# Substitutions in a minibinder against an Edaphobacter HMA domain-containing protein

Target sequence: MIRRTFLQLLTLAGAGSLTTGCTEAKAQTITYKIKGFSCVTCAAGLDVMLRRNKGILRSHSTYPEATTTIEYEPKVITPATIQSLIAEMGFTAQQQPPTNS

Starting binder sequence: HSRIIRKMMIIFDEFIDILKEMIKKGMDEFKEMADLLEEVKRRKRPEEMMEFMRMMRFYAKEMLDEVDDEEMRRKIMMAIDEMEDVIREYS

Folding the sequences together gives this model.
């Protein structure tokens, strides 16, 4: 559920022109190889945990490839923080080349 | 070995109940994790349950920042202690 309780009085932020802020903020994508995945459900669990964090827009983990691709806002959260979160959950994240290639 | 699975099942049940209480209070964000835990519990695979034990511990510690209810906080802290015991014993 979107948090609309107290702030839906006027507008959703960026309702008419979401692209303006997104263009300047530039969401970025990073891909990690994850050590410690043993099942597809574990990949889903990691995605749920990562999406709880501000600045993470999307998280897509796959098994058995053990790869997690994260779309995030660099002004809000950093790759170092993301790697720390993954480590605290008992996994190990190793950065891989961008998937743009 | 069946003893550790049974112990983990108890912890899963306990934590799922906590999540369901939060969902009843309108915190729908806990639904995804509750659904995942139900599936993991149903499959009863020890390696999968152990991996989720570490994730549940982290998740439960984060919940303490969001929960003000004293009784609920106590239930969460007890679950964390049980999770840590299992993790220490079988890590």
């Amino acid at each position: 559920m979107i948090r609309r309780t107290f702030l839906q009085l006027l507008t959703l932020a960026g309702a008419g022109s979401l692209t303006t802020g997104c263009t300047e903020a530039k969401a970025q994508t990073i891909t990690y190889k994850i050590k410690g995945f043993s099942c597809v459900t574990c990949a889903a669990g990691l995605d749920v945990m990562l999406r709880r964090n501000k600045g993470i827009l999307r998280s897509h983990s796959t098994y058995p490839e053990a790869t997690t691709t994260i779309e995030y806002e660099p002004k809000v959260i950093t790759p170092a923080t993301i790697q720390s979160l993954i480590a605290e959950m008992g996994f190990t994240a190793q950065q891989q080349p961008p998937t743009n290639s | 070995h069946s003893r550790i699975i049974r112990k983990m099942m108890i912890i899963f049940d306990e934590f799922i109940d906590i999540l369901k209480e939060m969902i009843k209070k309108g915190m729908d964000e806990f639904k995804e994790m509750a659904d995942l835990l139900e599936e993991v519990k149903r499959r009863k695979r020890p390696e999968e349950m152990m991996e989720f034990m570490r994730m549940m511990r982290f998740y439960a510690k984060e919940m303490l920042d969001e929960v003000d209810d004293e009784e609920m906080r106590r239930k969460i802290m007890m679950a964390i202690d049980e999770m840590e015991d299992v993790i220490r014993e079988y890590s």

The site on the target, an HMA domain-containing protein from Edaphobacter, comprises a helical stretch from T41 to R52, the nearby loop residues S38 and C39, and a patch from E88 to F91. The 91-residue binder meets it with helices 2 and 3, setting hydrophobic side chains between charged and polar contacts.

All structures and outcomes here are computed, and none has been tested experimentally. Each mutant is compared with the template, the best design up to that point, which changes only where stated. Substitutions are always in the binder.

## E39R, E62V and E66Y

Together, E39R, E62V and E66Y are predicted to diminish binding greatly. In the template, E39 grazes target T41, while E62 and E66 both form salt bridges with target R52. The mutant has no reliable modelled pose, so its contacts are unknown, but removing both acidic partners of R52 is a plausible cause.

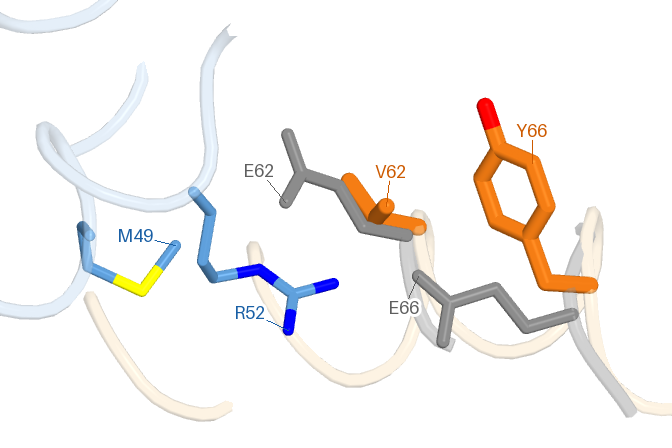
E62V and E66Y, overlaid on the template's pose near target M49 and R52, with old side chains gray, new ones orange and target residues blue. These views use one predicted model apiece and draw its polar contacts as dashes; a bond that most other predictions lack is treated as absent in the text.

## E51T, M55I and F58A

The combination of E51T, M55I and F58A is predicted to boost binding. On helix 3, T51 trades glutamate's hydrogen bonds to target S38 for contact with F91 and still touches C42. I55 retains methionine's contacts with target G45, M89 and F91, while A58 gives up most of phenylalanine's packing. Smaller side chains may let the helix sit more snugly, although their separate effects are unresolved. This mutant becomes the template.

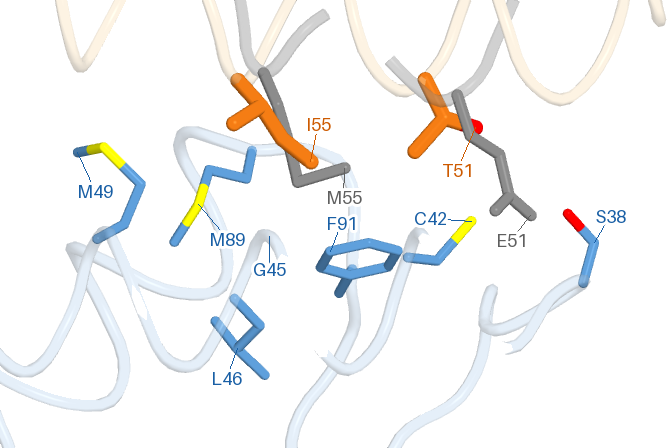
E51T and M55I near target S38, C42, G45, M89 and F91.

## E47S, I55L and Y59K

Binding is predicted to diminish sharply with E47S, I55L and Y59K. S47 loses a marginal contact with target S38, and L55 no longer reaches target F91. K59 still lies against target M49 and R52 but brings a positive charge close to that arginine. Poorer packing and repulsion could both contribute, despite a new salt bridge from binder E29 to R52.

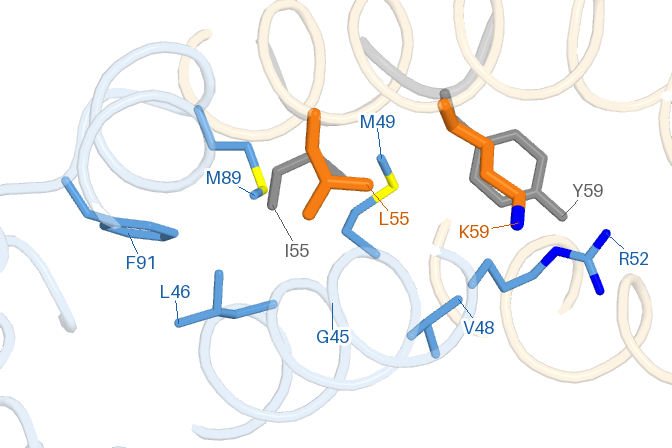
I55L and Y59K near target G45, M49, R52 and F91.

## E48L, F52Y and R57M

E48L, F52Y and R57M are predicted to diminish binding strongly. L48 touches target C39 and T41 but cannot keep glutamate's hydrogen bond to T41. Y52 trades packing against target C42 and G45 for hydrogen bonds to the T41 and G45 backbone, and M57 drops a faint contact with target E88. Binder V40 also leaves T41, suggesting a disturbed fit around that residue.

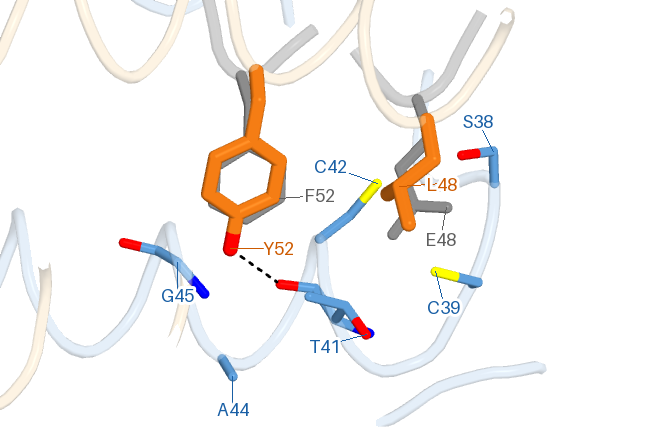
E48L and F52Y near target C39, T41, C42 and G45.

## E47S and E48L

Pairing E47S with E48L is predicted to diminish binding. Again L48 lacks the hydrogen bond to target T41 and binder V40 loses that residue, while binder F52 loses target C42. Since E47 only brushes the target, the leucine is the likelier cause.

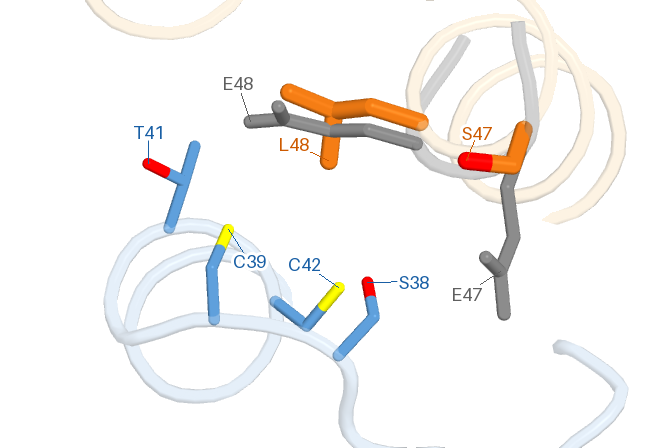
E47S and E48L near target S38, C39, T41 and C42.

## M33F and T51N

With M33F and T51N, predicted binding is essentially unchanged. F33 rests on target V48 as methionine does. N51 keeps target C42 and exchanges contact with F91 for a hydrogen bond to S38, possibly an even trade.

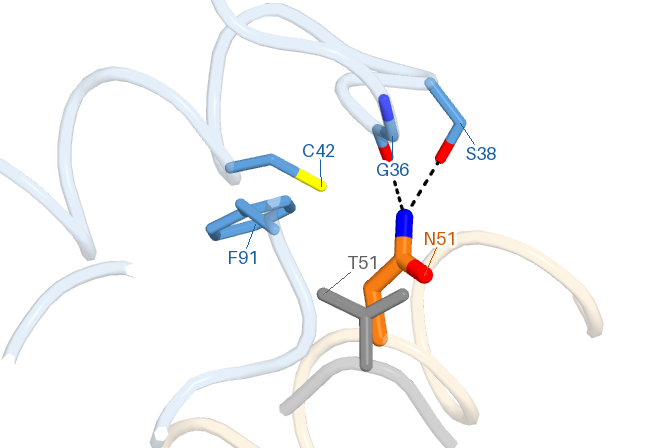
T51N near target S38, C42 and F91.

## L36G and R54Q

L36G with R54Q is predicted to diminish binding substantially. Q54 preserves arginine's contact with target M89, whereas G36 loses leucine's packing against target A44 and merely skims T41. Glycine removes hydrophobic surface and tends to destabilize helices, making it the stronger suspect.

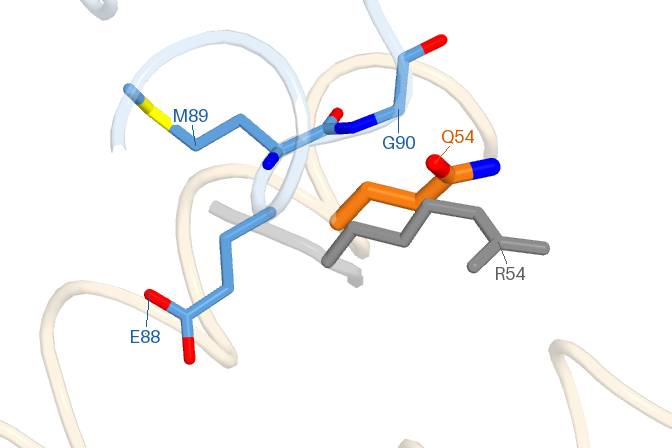
R54Q near target E88, M89 and G90.

## E32R and E47Q

E32R and E47Q leave predicted binding about the same. R32 still packs against target V48, but a salt bridge with target R51 gives way to neighboring like charges. Q47 makes no stable contact. The salt bridge appears dispensable, perhaps because these flexible side chains can remain solvated.

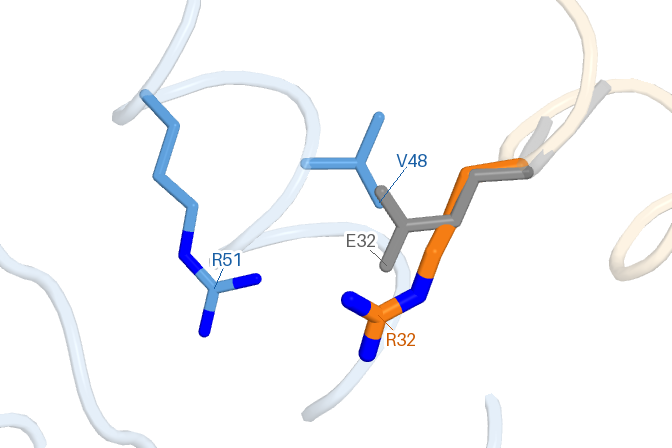
E32R near target V48 and R51.

## F30L, L36V and I55F

A large drop in binding is predicted for F30L, L36V and I55F. Position 30 stays marginal to target R52, and the shorter V36 only grazes A44 and its neighbors. F55 adds target L46 and M49 to isoleucine's contacts, so a wider reach does not ensure a better design. The ring may be too bulky, or the loose packing at 36 may dominate.

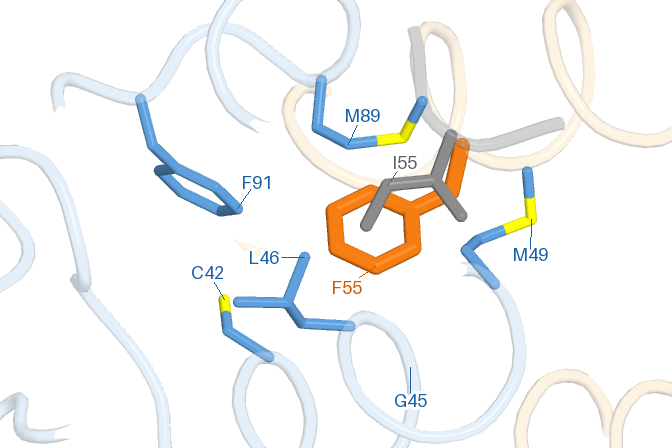
I55F near target G45, L46, M49, M89 and F91.

## F52Y and R57Q

F52Y and R57Q have little effect on predicted binding. Y52 loses target C42 but packs against T41 and G45 and hydrogen-bonds to their backbone, while Q57 loses the faint E88 contact. This tolerance of tyrosine points toward E48L, possibly aided by R57M, in the earlier triple mutant.

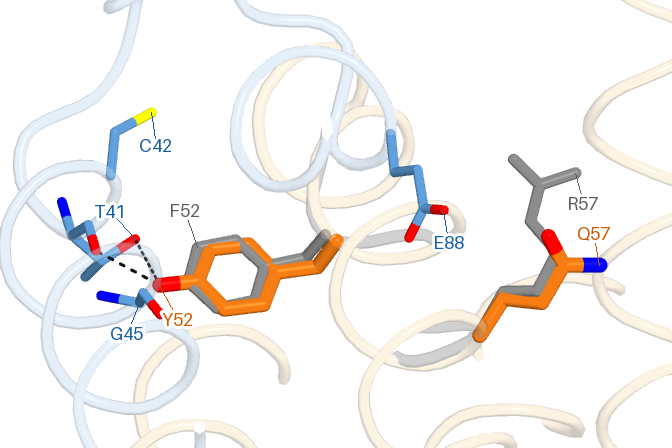
F52Y and R57Q near target T41, C42, G45 and E88.

## E62N

On its own, E62N is predicted to boost binding. The salt bridge with target R52 becomes a hydrogen bond, and asparagine also packs against M49 and R52. Binder A58 gains contact with target E88. The shorter, neutral side chain seems to fit more closely while remaining a polar partner for the arginine. This mutant becomes the template.

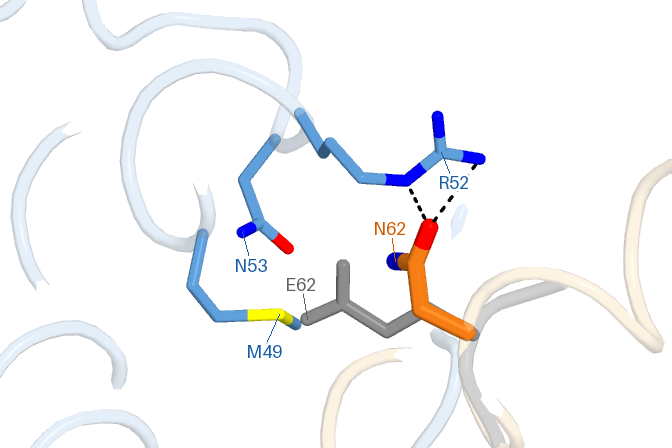
E62N near target M49, R52 and N53, with the previous binder overlaid on the new pose.

## Y59F, N62L and D65E

Y59F, N62L and D65E are together predicted to diminish binding. F59 and L62 retain the packing against target M49 and R52, and position 65 makes no lasting contact. Leucine cannot hydrogen-bond to R52, and phenylalanine lacks tyrosine's hydroxyl, so the arginine's surroundings may become too nonpolar.

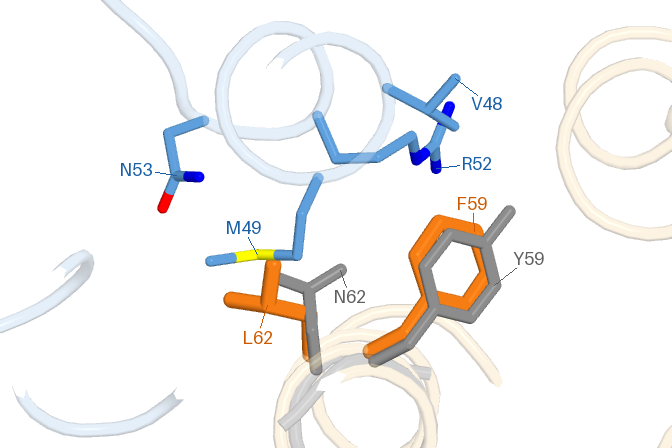
Y59F and N62L near target V48, M49, R52 and N53.

## I5L and M50I

A boost in binding is predicted for I5L, in helix 1, with M50I, in helix 3. Neither position touches the target steadily before or after. Elsewhere, binder I55 gains target C42 and A58 gains M89, while E48 loses its hydrogen bond to target T41. The helices may settle differently, but direct contacts do not explain the gain. This mutant becomes the template.

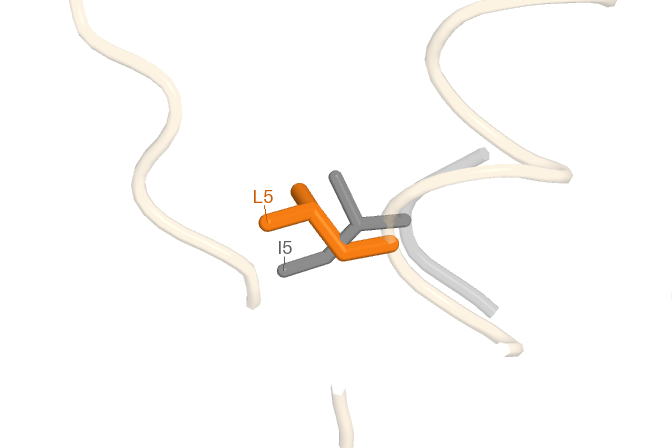
I5L, with no target residue close enough to be drawn.

## L36H and F52Q

L36H and F52Q are predicted to diminish binding severely. H36 keeps leucine's contacts with target T41 and A44 and adds G45. Q52 hydrogen-bonds to T41 but abandons the ring's packing against T41, C42 and G45, and binder I55 loses C42. Polar groups appear to be poor replacements for hydrophobic cover here.

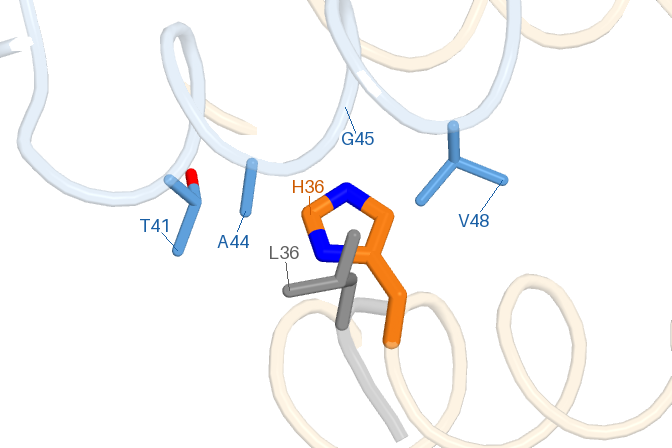
L36H near target T41, A44, G45 and V48.

## K41R and E47R

Predicted binding holds steady with K41R and E47R. Binder position 41 has no persistent target contact, and 47 only brushes target S38 with either charge, consistent with peripheral roles.

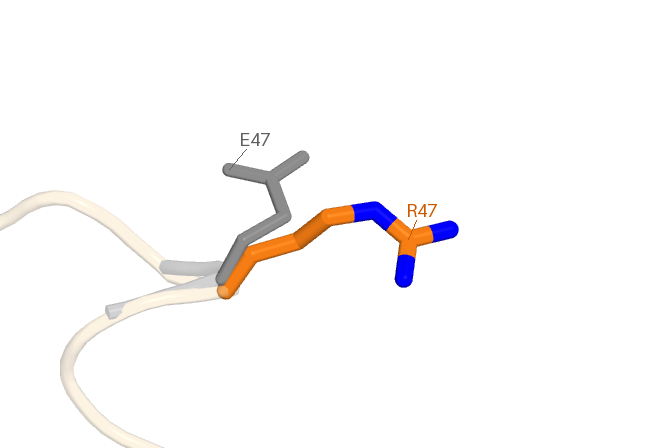
E47R, with no target residue near enough to appear.

## R54K and I55L

R54K with I55L is predicted to diminish binding greatly. K54 shifts from target M89 to G90, and L55 loses C42. Binder A58 and N62 also lose packing against target M49 and R52, respectively. Both mutants containing L55 fare much worse, suggesting that isoleucine's shape matters, although neither isolates the substitution.

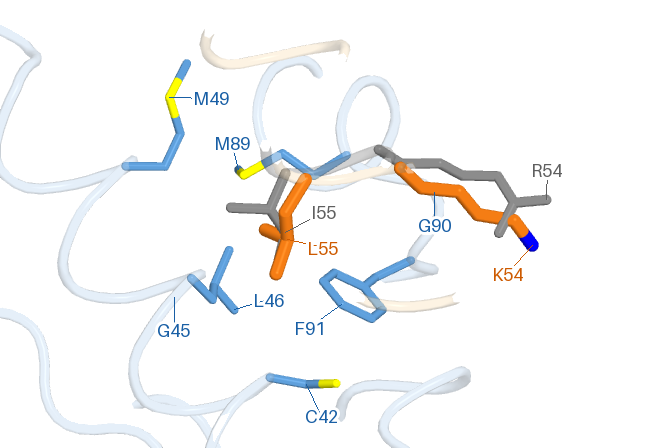
R54K and I55L near target C42, G45, M89, G90 and F91.

## F30H, E48K and R54M

F30H, E48K and R54M are predicted to diminish binding. H30 remains marginal to target R52, K48 keeps C39 and adds a hydrogen bond to the S38 backbone, and M54 touches G90 as well as M89. These contacts do not explain the decline, though every mutant replacing E48 fares worse.

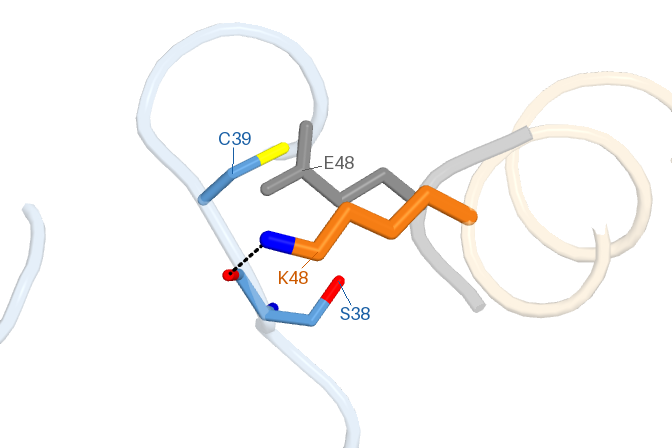
E48K near target S38 and C39.

## The best design

The best design carries I5L, M50I, E51T, M55I, F58A and E62N. It is predicted to bind far better than the starting binder, with a confidently modelled interface.

Final binder sequence: HSRILRKMMIIFDEFIDILKEMIKKGMDEFKEMADLLEEVKRRKRPEEMITFMRIMRAYAKNMLDEVDDEEMRRKIMMAIDEMEDVIREYS

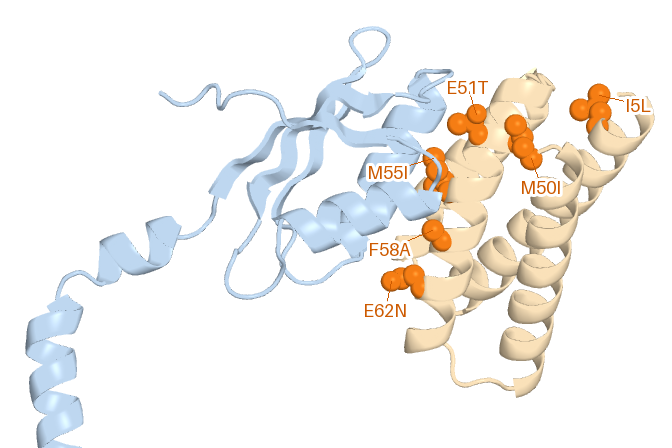
The final complex, with the target pale blue, the binder pale orange and side chains that differ from the start as orange spheres.

## What the target wants from a binder

The predictions favor a closely fitted hydrophobic center, though most evidence comes from combined substitutions. Binder L36 covers target T41 and A44, an aromatic ring at 52 covers T41 and G45, and I55 spans C42, G45, M89 and F91. Compact T51 and A58 flank them.

Around target R52, the predictions favor side chains that pack while offering polar groups, namely binder Y59 and N62, with E66 supplying a salt bridge. Binder E48 near target C39 and R54 against M89 appear worth keeping. Positions 32, 33, 41 and 47 tolerate some change, and residues outside the interface can still matter.

The changes to avoid, judging from the mutants predicted to diminish binding, are glycine, valine or histidine at 36, leucine or lysine at 48, glutamine at 52, leucine or phenylalanine at 55, lysine at 59, and nonpolar residues at 62.